The target is a stress responsive alpha/beta barrel protein from Bacteroidia: MIKHIVLFKFKEDLPAAEKKSKSEKIKAELEGLINKVETLRKMEVGININPDEDYDLSLVSEFDNMEGLKAYAVHPDHVKAGAGIREILEKRACVDYEV

The starting design is a 74-residue minibinder: MSLLELIIDFLLSYALEYGRDDPEAFYAAYKEILSIRDYAEERIEETGSEGARRLYRRAEEAMDILYRRAGVRQ

Predicted complex (target, then binder):
């Protein structure tokens, strides 16, 4: 099993109301990939509630192996979701590890 | 160089040039290269030939290039 964990920080100049609405749309779209990407075993998107922390969203996902993760990365529905995130993204951090 | 190695090179070039703005075409090329890799793996198990091992490596390298371009990090 591979855990794929991503943190997203939105651009500072994005208004707070827009951050909230975008977060909710991104969460729904990314979690919906569970029904579209056959190699995706689990998908959870968290919206940060702690104002003392810097990142806005977390993505926590699982795959059977790295081949499944790579298929997800190139999958059209993932690419489309990623394009929308990229427009408002300041920073991204990622870790992949075996469980 | 085998015909399948040439097909991998074509699919890779196609995905990188024309699939940049067409995720479906990009994914289709990736899946075709994956099919060739799976064929090569079967040939390695059956024959152990260096030709099959070379084909496998070429497919794996092409898939890795496409994975990095699809940009979980881009």
């Amino acid at each position: 099993m591979i855990k794929h964990i991503v943190l997203f920080k939105f651009k500072e100049d994005l208004p707070a109301a827009e951050k909230k609405s975008k977060s909710e749309k991104i969460k729904a779209e990314l979690e919906g990939l569970i029904n579209k990407v056959e190699t995706l075993r689990k998908m959870e998107v968290g919206i940060n509630i702690n104002p003392d922390e810097d990142y806005d969203l977390s993505l926590v996902s699982e795959f059977d192996n790295m081949e499944g993760l790579k298929a997800y990365a190139v999958h059209p529905d993932h690419v489309k979701a990623g394009a929308g995130i990229r427009e408002i993204l300041e920073k991204r951090a990622c870790v992949d590890y075996e469980v | 160089m085998s015909l399948l190695e040439l097909i991998i090179d074509f699919l890779l070039s196609y995905a990188l040039e024309y699939g940049r703005d067409d995720p479906e075409a990009f994914y289709a090329a990736y899946k075709e290269i994956l099919s060739i890799r799976d064929y090569a793996e079967e040939r390695i198990e059956e024959t152990g030939s260096e030709g099959a091992r070379r084909l496998y490596r070429r497919a794996e390298e092409a898939m890795d290039i496409l994975y990095r371009r699809a940009g979980v990090r881009q």

The site centres on the target's helical stretch from Glu67 to Arg86, beside strand residues such as His4, Phe8 and Arg92. At the start, Phe26, Tyr27 and Tyr30 in the binder's second helix gather around target Val74, while binder Arg37 and Asp64 form salt bridges with target Glu67 and Lys70, respectively. All structures and outcomes here are computed predictions, untested by experiment. Each trial mutates the best design so far, called the template.

What happens on changing binder Tyr30 to Met, Leu34 to His, Leu66 to Tyr and Tyr67 to Trp?

Predicted affinity decreases sharply, so the starting design stays. Tyr30 lies against target Val74, and Tyr67, in the third helix, against target Lys70 and Ala73. The variant cannot be placed reliably on the target, so its contacts offer no explanation.

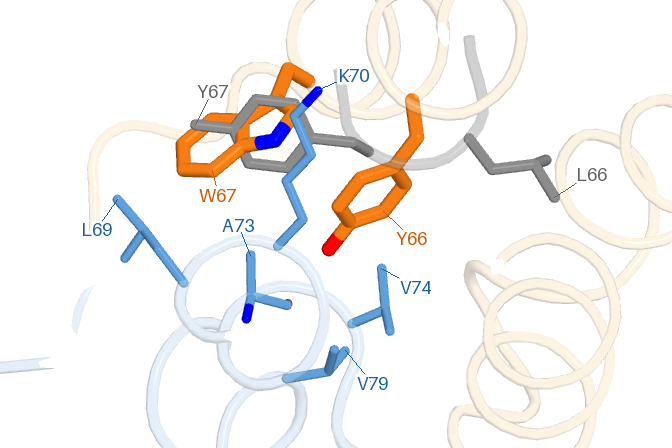
Tyr67 to Trp and Leu66 to Tyr near target Lys70, Ala73 and Val74, with old side chains gray, new ones orange and target residues blue. Throughout, dashed lines are the polar contacts of just the one model drawn; the text follows the consensus of the predictions, so the two can differ.

How does the binder fare with Leu34 to Lys and Gln74 to Glu?

It is predicted to bind better and becomes the template. Lys34 forms a salt bridge with target Glu67, which leucine only grazes. At the binder's tip, Glu74 turns a marginal contact with target Arg86 into a salt bridge, makes backbone hydrogen bonds to target His4 and Tyr72, and nestles against target Phe8, His78 and Gly82. Either new charge pair could contribute.

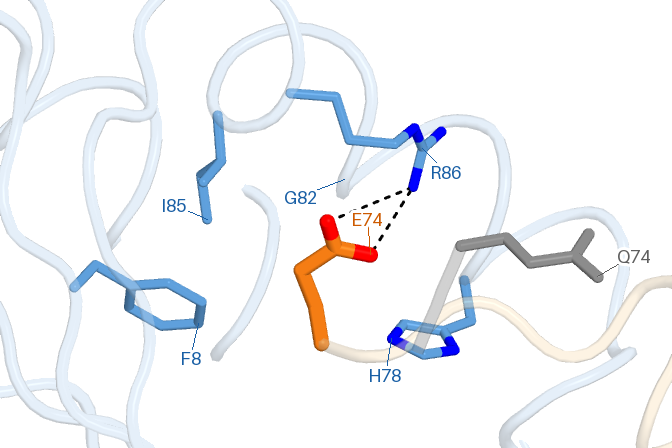
Gln74 to Glu near target Phe8 and Arg86, with the old binder overlaid on the new pose.

What about Asp9 to Glu, Tyr30 to Phe, Arg37 to His and Val72 to Ser?

These mutations are predicted to boost binding, and all carry forward. Without its hydroxyl, the ring at position 30 meets target Lys70 and Ala71 as well as Val74. In the binder's tail, Ser72 keeps a backbone hydrogen bond with target Ala73 and adds a hydrogen bond to target Arg86. These gains may outweigh the loss of the salt bridges from positions 34 and 37 to target Glu67, which His37 still touches. Position 9, in the first helix, makes no lasting contact.

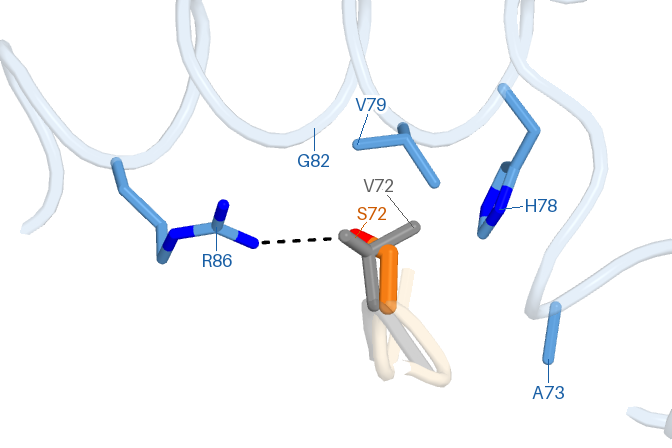
Val72 to Ser beside target Ala73, Val79 and Arg86.

What comes of Leu66 to Met and Tyr67 to Met?

The pair is predicted to diminish binding and is dropped. Position 66 still only skims target Val74, and Met67 retains tyrosine's contacts with target Lys70 and Ala73. A flexible chain may cover that surface less well than a ring, although the contacts alone do not explain the decline.

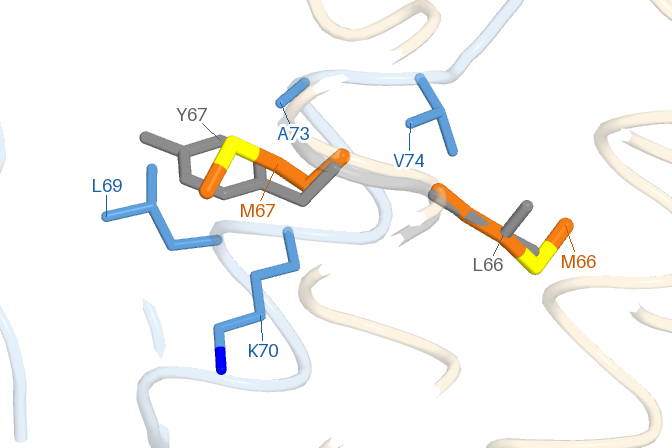
Tyr67 to Met and Leu66 to Met near target Lys70, Ala73 and Val74.

What do Ser72 to Gly and Glu74 to Gln do in the tail?

They are predicted to be very damaging, and the template stands. Neither new residue holds steadily to the target, so their backbone hydrogen bonds vanish along with the salt bridge to target Arg86. Removing a charge while adding flexibility may set the tail loose.

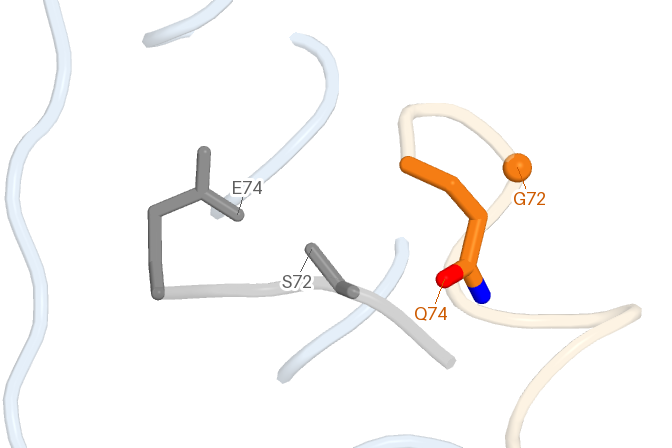
Glu74 to Gln and Ser72 to Gly, with the old binder overlaid on the new pose.

How about Glu24 to Trp, Phe26 to Ala, Tyr27 to Trp and Ser72 to Asn?

This variant is predicted to bind far worse and is discarded. In the template, the three helix residues cover target Ala71 and Val74 through Pro76. Removing one ring and introducing larger ones could spoil that fit, but no dependable pose emerges to show it.

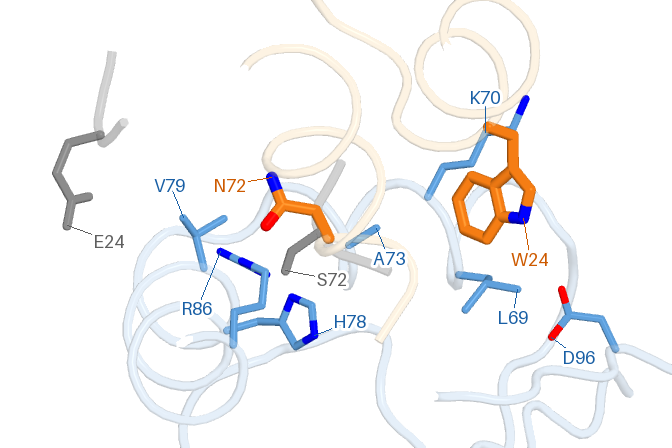
Ser72 to Asn and Glu24 to Trp, with target Ala73, Val79 and Arg86.

What if the tail reverts, with Ser72 to Val and Glu74 to Gln?

Predicted affinity decreases steeply, and neither reversion is kept. Val72 touches target His78 but loses serine's hydrogen bonds. Gln74 keeps the backbone bond to target His4 but loses target Tyr72, Phe8 and Arg86. Since an earlier template accommodates Val72 alongside Glu74, the missing negative charge is the likelier cause.

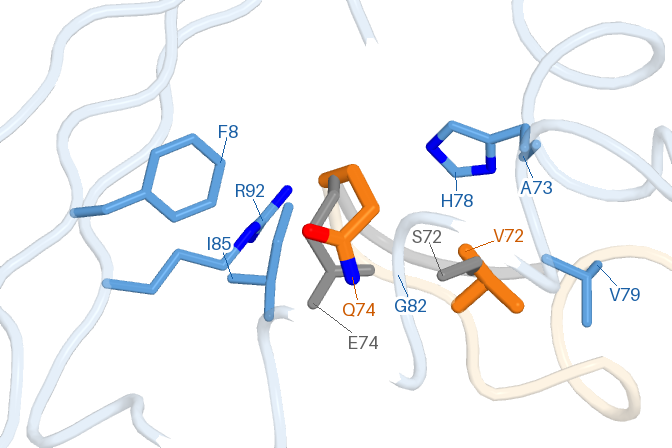
Glu74 to Gln and Ser72 to Val near target Phe8, His78 and Gly82.

What follows from Phe30 to Trp, Lys34 to His, His37 to Gln and Ser72 to Arg?

The set is predicted to diminish binding greatly and is left behind. Trp30 keeps phenylalanine's partners, and His34 hydrogen bonds to target Glu67, which Gln37 hardly reaches. Arg72 gives up serine's hydrogen bonds and lies against target Arg92, where like charges may unsettle the tail. Binder Glu74 also loses its bond to target His4.

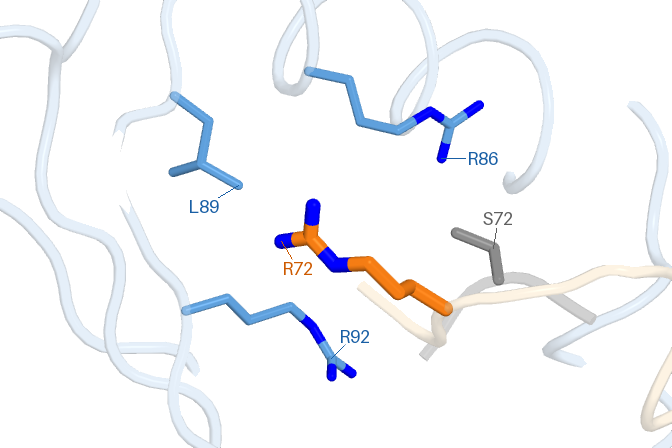
Ser72 to Arg near target Arg86 and Arg92, with the old binder overlaid on the new pose.

And Tyr27 to Asn, Phe30 to Asp, Ser72 to Phe and Glu74 to Asn?

The result is predicted to bind much worse, leaving the template unchanged. Small polar groups replace two rings that cover target Ala71 and Val74, and the tail loses the charge that pairs with target Arg86. Either loss could matter, but the variant's placement is too uncertain to tell.

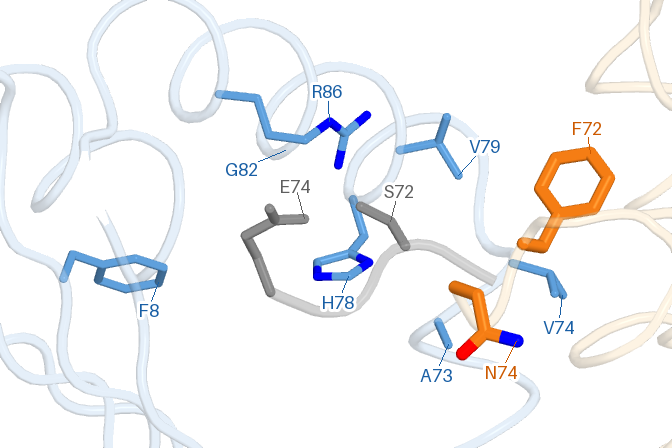
Glu74 to Asn and Ser72 to Phe near target Phe8 and Arg86, with the variant overlaid on the template's pose.

What is the effect of Ser72 to Val with Glu74 to Lys?

Predicted affinity decreases markedly, so both are rejected. Neither position keeps a stable target contact. Lysine puts a positive charge where glutamate pairs with target Arg86, which plausibly drives the tail away.

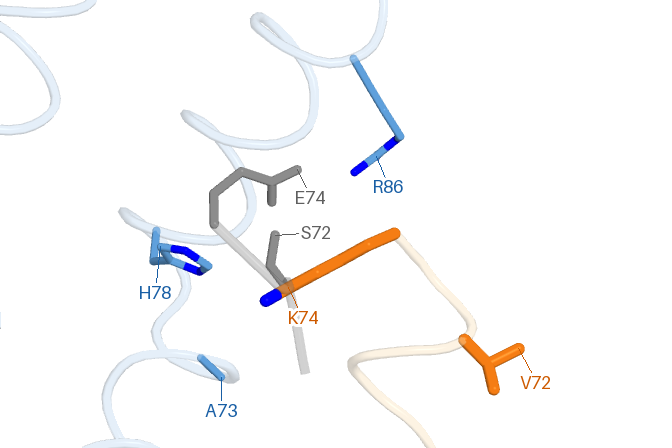
Glu74 to Lys and Ser72 to Val, with target Ala73, His78 and Arg86 and the old binder overlaid on the new pose.

How do Ser72 to Arg and Arg73 to Val compare with the template?

They are predicted to be damaging and are not retained. Val73 keeps the backbone bond to target Arg92, adds one to target His4, and rests against target Tyr72 and Ala73. However, Arg72 again trades serine's hydrogen bonds for a place beside the target's positive Arg92, which may outweigh those gains.

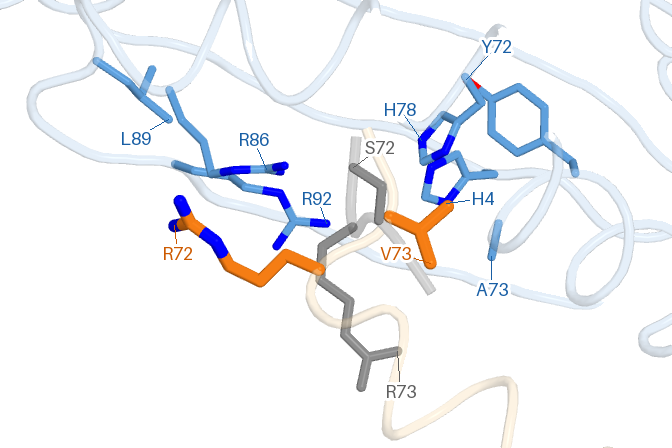
Arg73 to Val and Ser72 to Arg near target His4, Tyr72 and Arg92.

What does a trial of Tyr27 to Met, Glu60 to Leu, Met63 to Gly and Leu66 to Ser show?

The combination is predicted to be severely damaging, and the template holds. Tyr27 spans target Ala71, Val74, His75 and Pro76, while Glu60 and Met63 lie by target Glu67. Losing the ring, or weakening the third helix with glycine, may swamp any relief of charge repulsion, though no trustworthy pose confirms this.

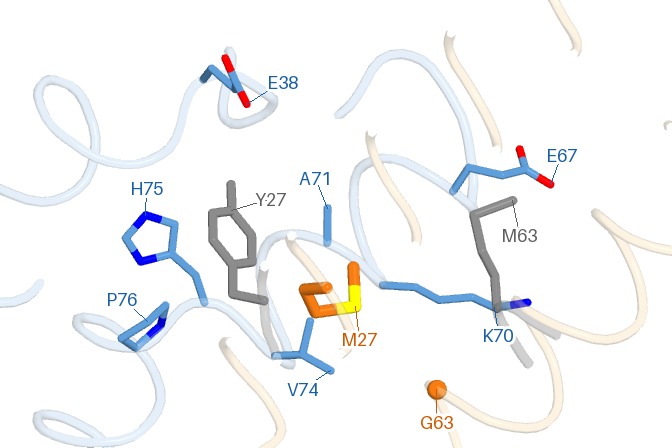
Tyr27 to Met and Met63 to Gly near target Glu67, Val74 and Pro76, with the variant overlaid on the template's pose.

What happens with Lys34 to Leu and Glu41 to Ala in the second helix?

Predicted affinity increases, making this the template. Lys34 has already lost its salt bridge, and leucine, which suits a helix well, likewise rests on target Glu67. Position 41 has no steady partner before or after. Binder Tyr67 now also reaches target Leu69, but the contacts explain little else.

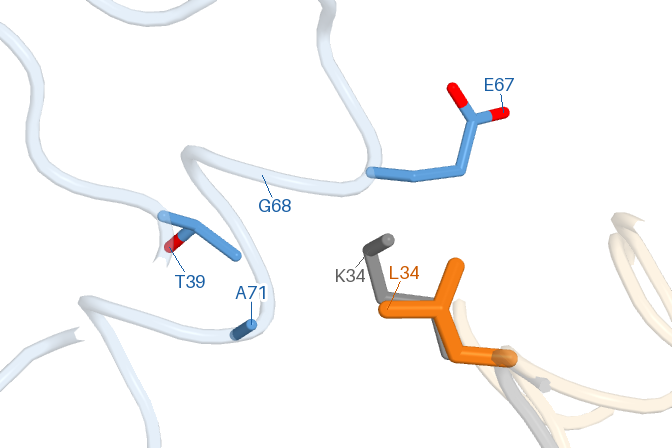
Lys34 to Leu beside target Glu67 and Ala71.

Where do Phe10 to Arg, Gly19 to Ala, Lys31 to Met and Ser72 to Gly lead?

Together they are predicted to be advantageous, and all enter the template. Met31 settles against target Glu38, which lysine only brushes, while positions 10 and 19 stay off the interface. Gly72 loses target Val79 and Arg86 but keeps its backbone bond with target Ala73, and Glu74 gains one to target His78. Glycine is thus accommodated here, suggesting that the earlier loss with Gly72 and Gln74 owes more to the glutamine.

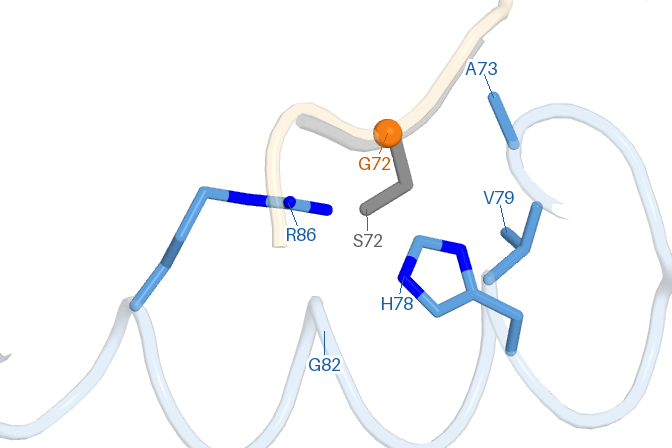
Ser72 to Gly near target Ala73, His78 and Arg86.

What about His37 to Asn and Ala70 to Leu?

The binder is predicted to bind worse, so neither is adopted. Asn37 scarcely reaches target Glu67, where histidine makes contact. Leu70, though larger than alanine, stays just as marginal to target Ala73, Val74 and Val79. The lost histidine contact may be responsible, but the trial does not isolate it.

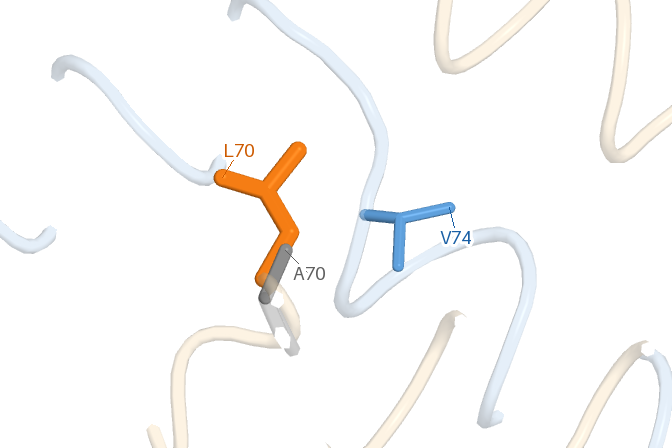
Ala70 to Leu beside target Val74.

How does the binder respond to Phe30 to Val and Tyr67 to Asn?

These mutations are predicted to diminish binding substantially and are set aside. Val30 keeps target Ala71 and Val74 but no longer reaches Lys70. Asn67 hydrogen bonds to the backbone of target Lys70 but gives up target Leu69 and Ala73. That bond apparently cannot replace the broad coverage of two rings.

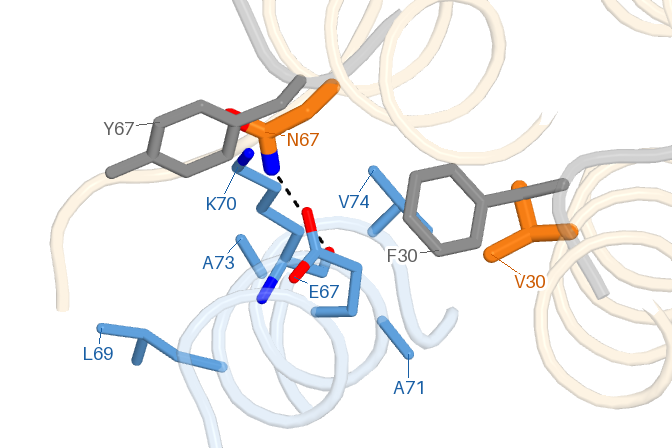
Tyr67 to Asn and Phe30 to Val near target Leu69, Lys70 and Val74.

The best design overall is the template carrying Met31 and Gly72, predicted to bind far better than the start: MSLLELIIERLLSYALEYARDDPEAFYAAFMEILSIHDYAAERIEETGSEGARRLYRRAEEAMDILYRRAGGRE

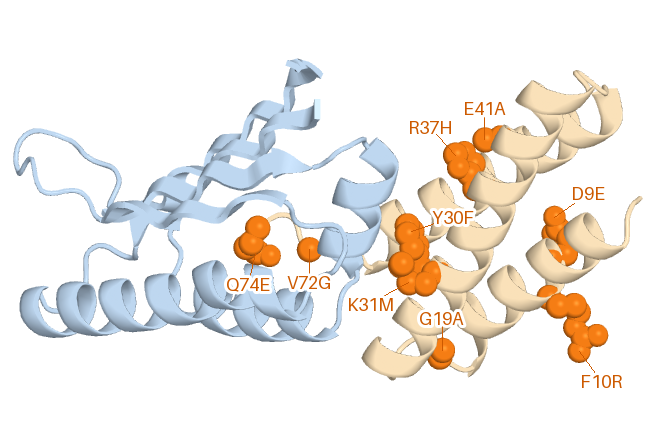
The final complex, with the target pale blue, the binder pale orange and side chains that differ from the start as orange spheres.

What does this target want from a binder?

The predictions favor aromatic coverage of the target's Leu69 to Pro76 stretch, supplied by binder Phe26, Tyr27, Phe30 and Tyr67. Around these rings, binder Asp64 pairs with target Lys70, and Met31 rests on target Glu38. Binder Leu34, His37 and Met63 lie against target Glu67, where a salt bridge appears dispensable.

They also favor a tail ending in Glu74, paired with target Arg86 and held by backbone hydrogen bonds, with a small residue such as glycine or serine at binder position 72. They disfavor neutral or positive replacements for Glu74, arginine at position 72, and exchanging the interface rings for smaller or more flexible side chains. Because every trial combines mutations, these preferences for individual positions remain inferences.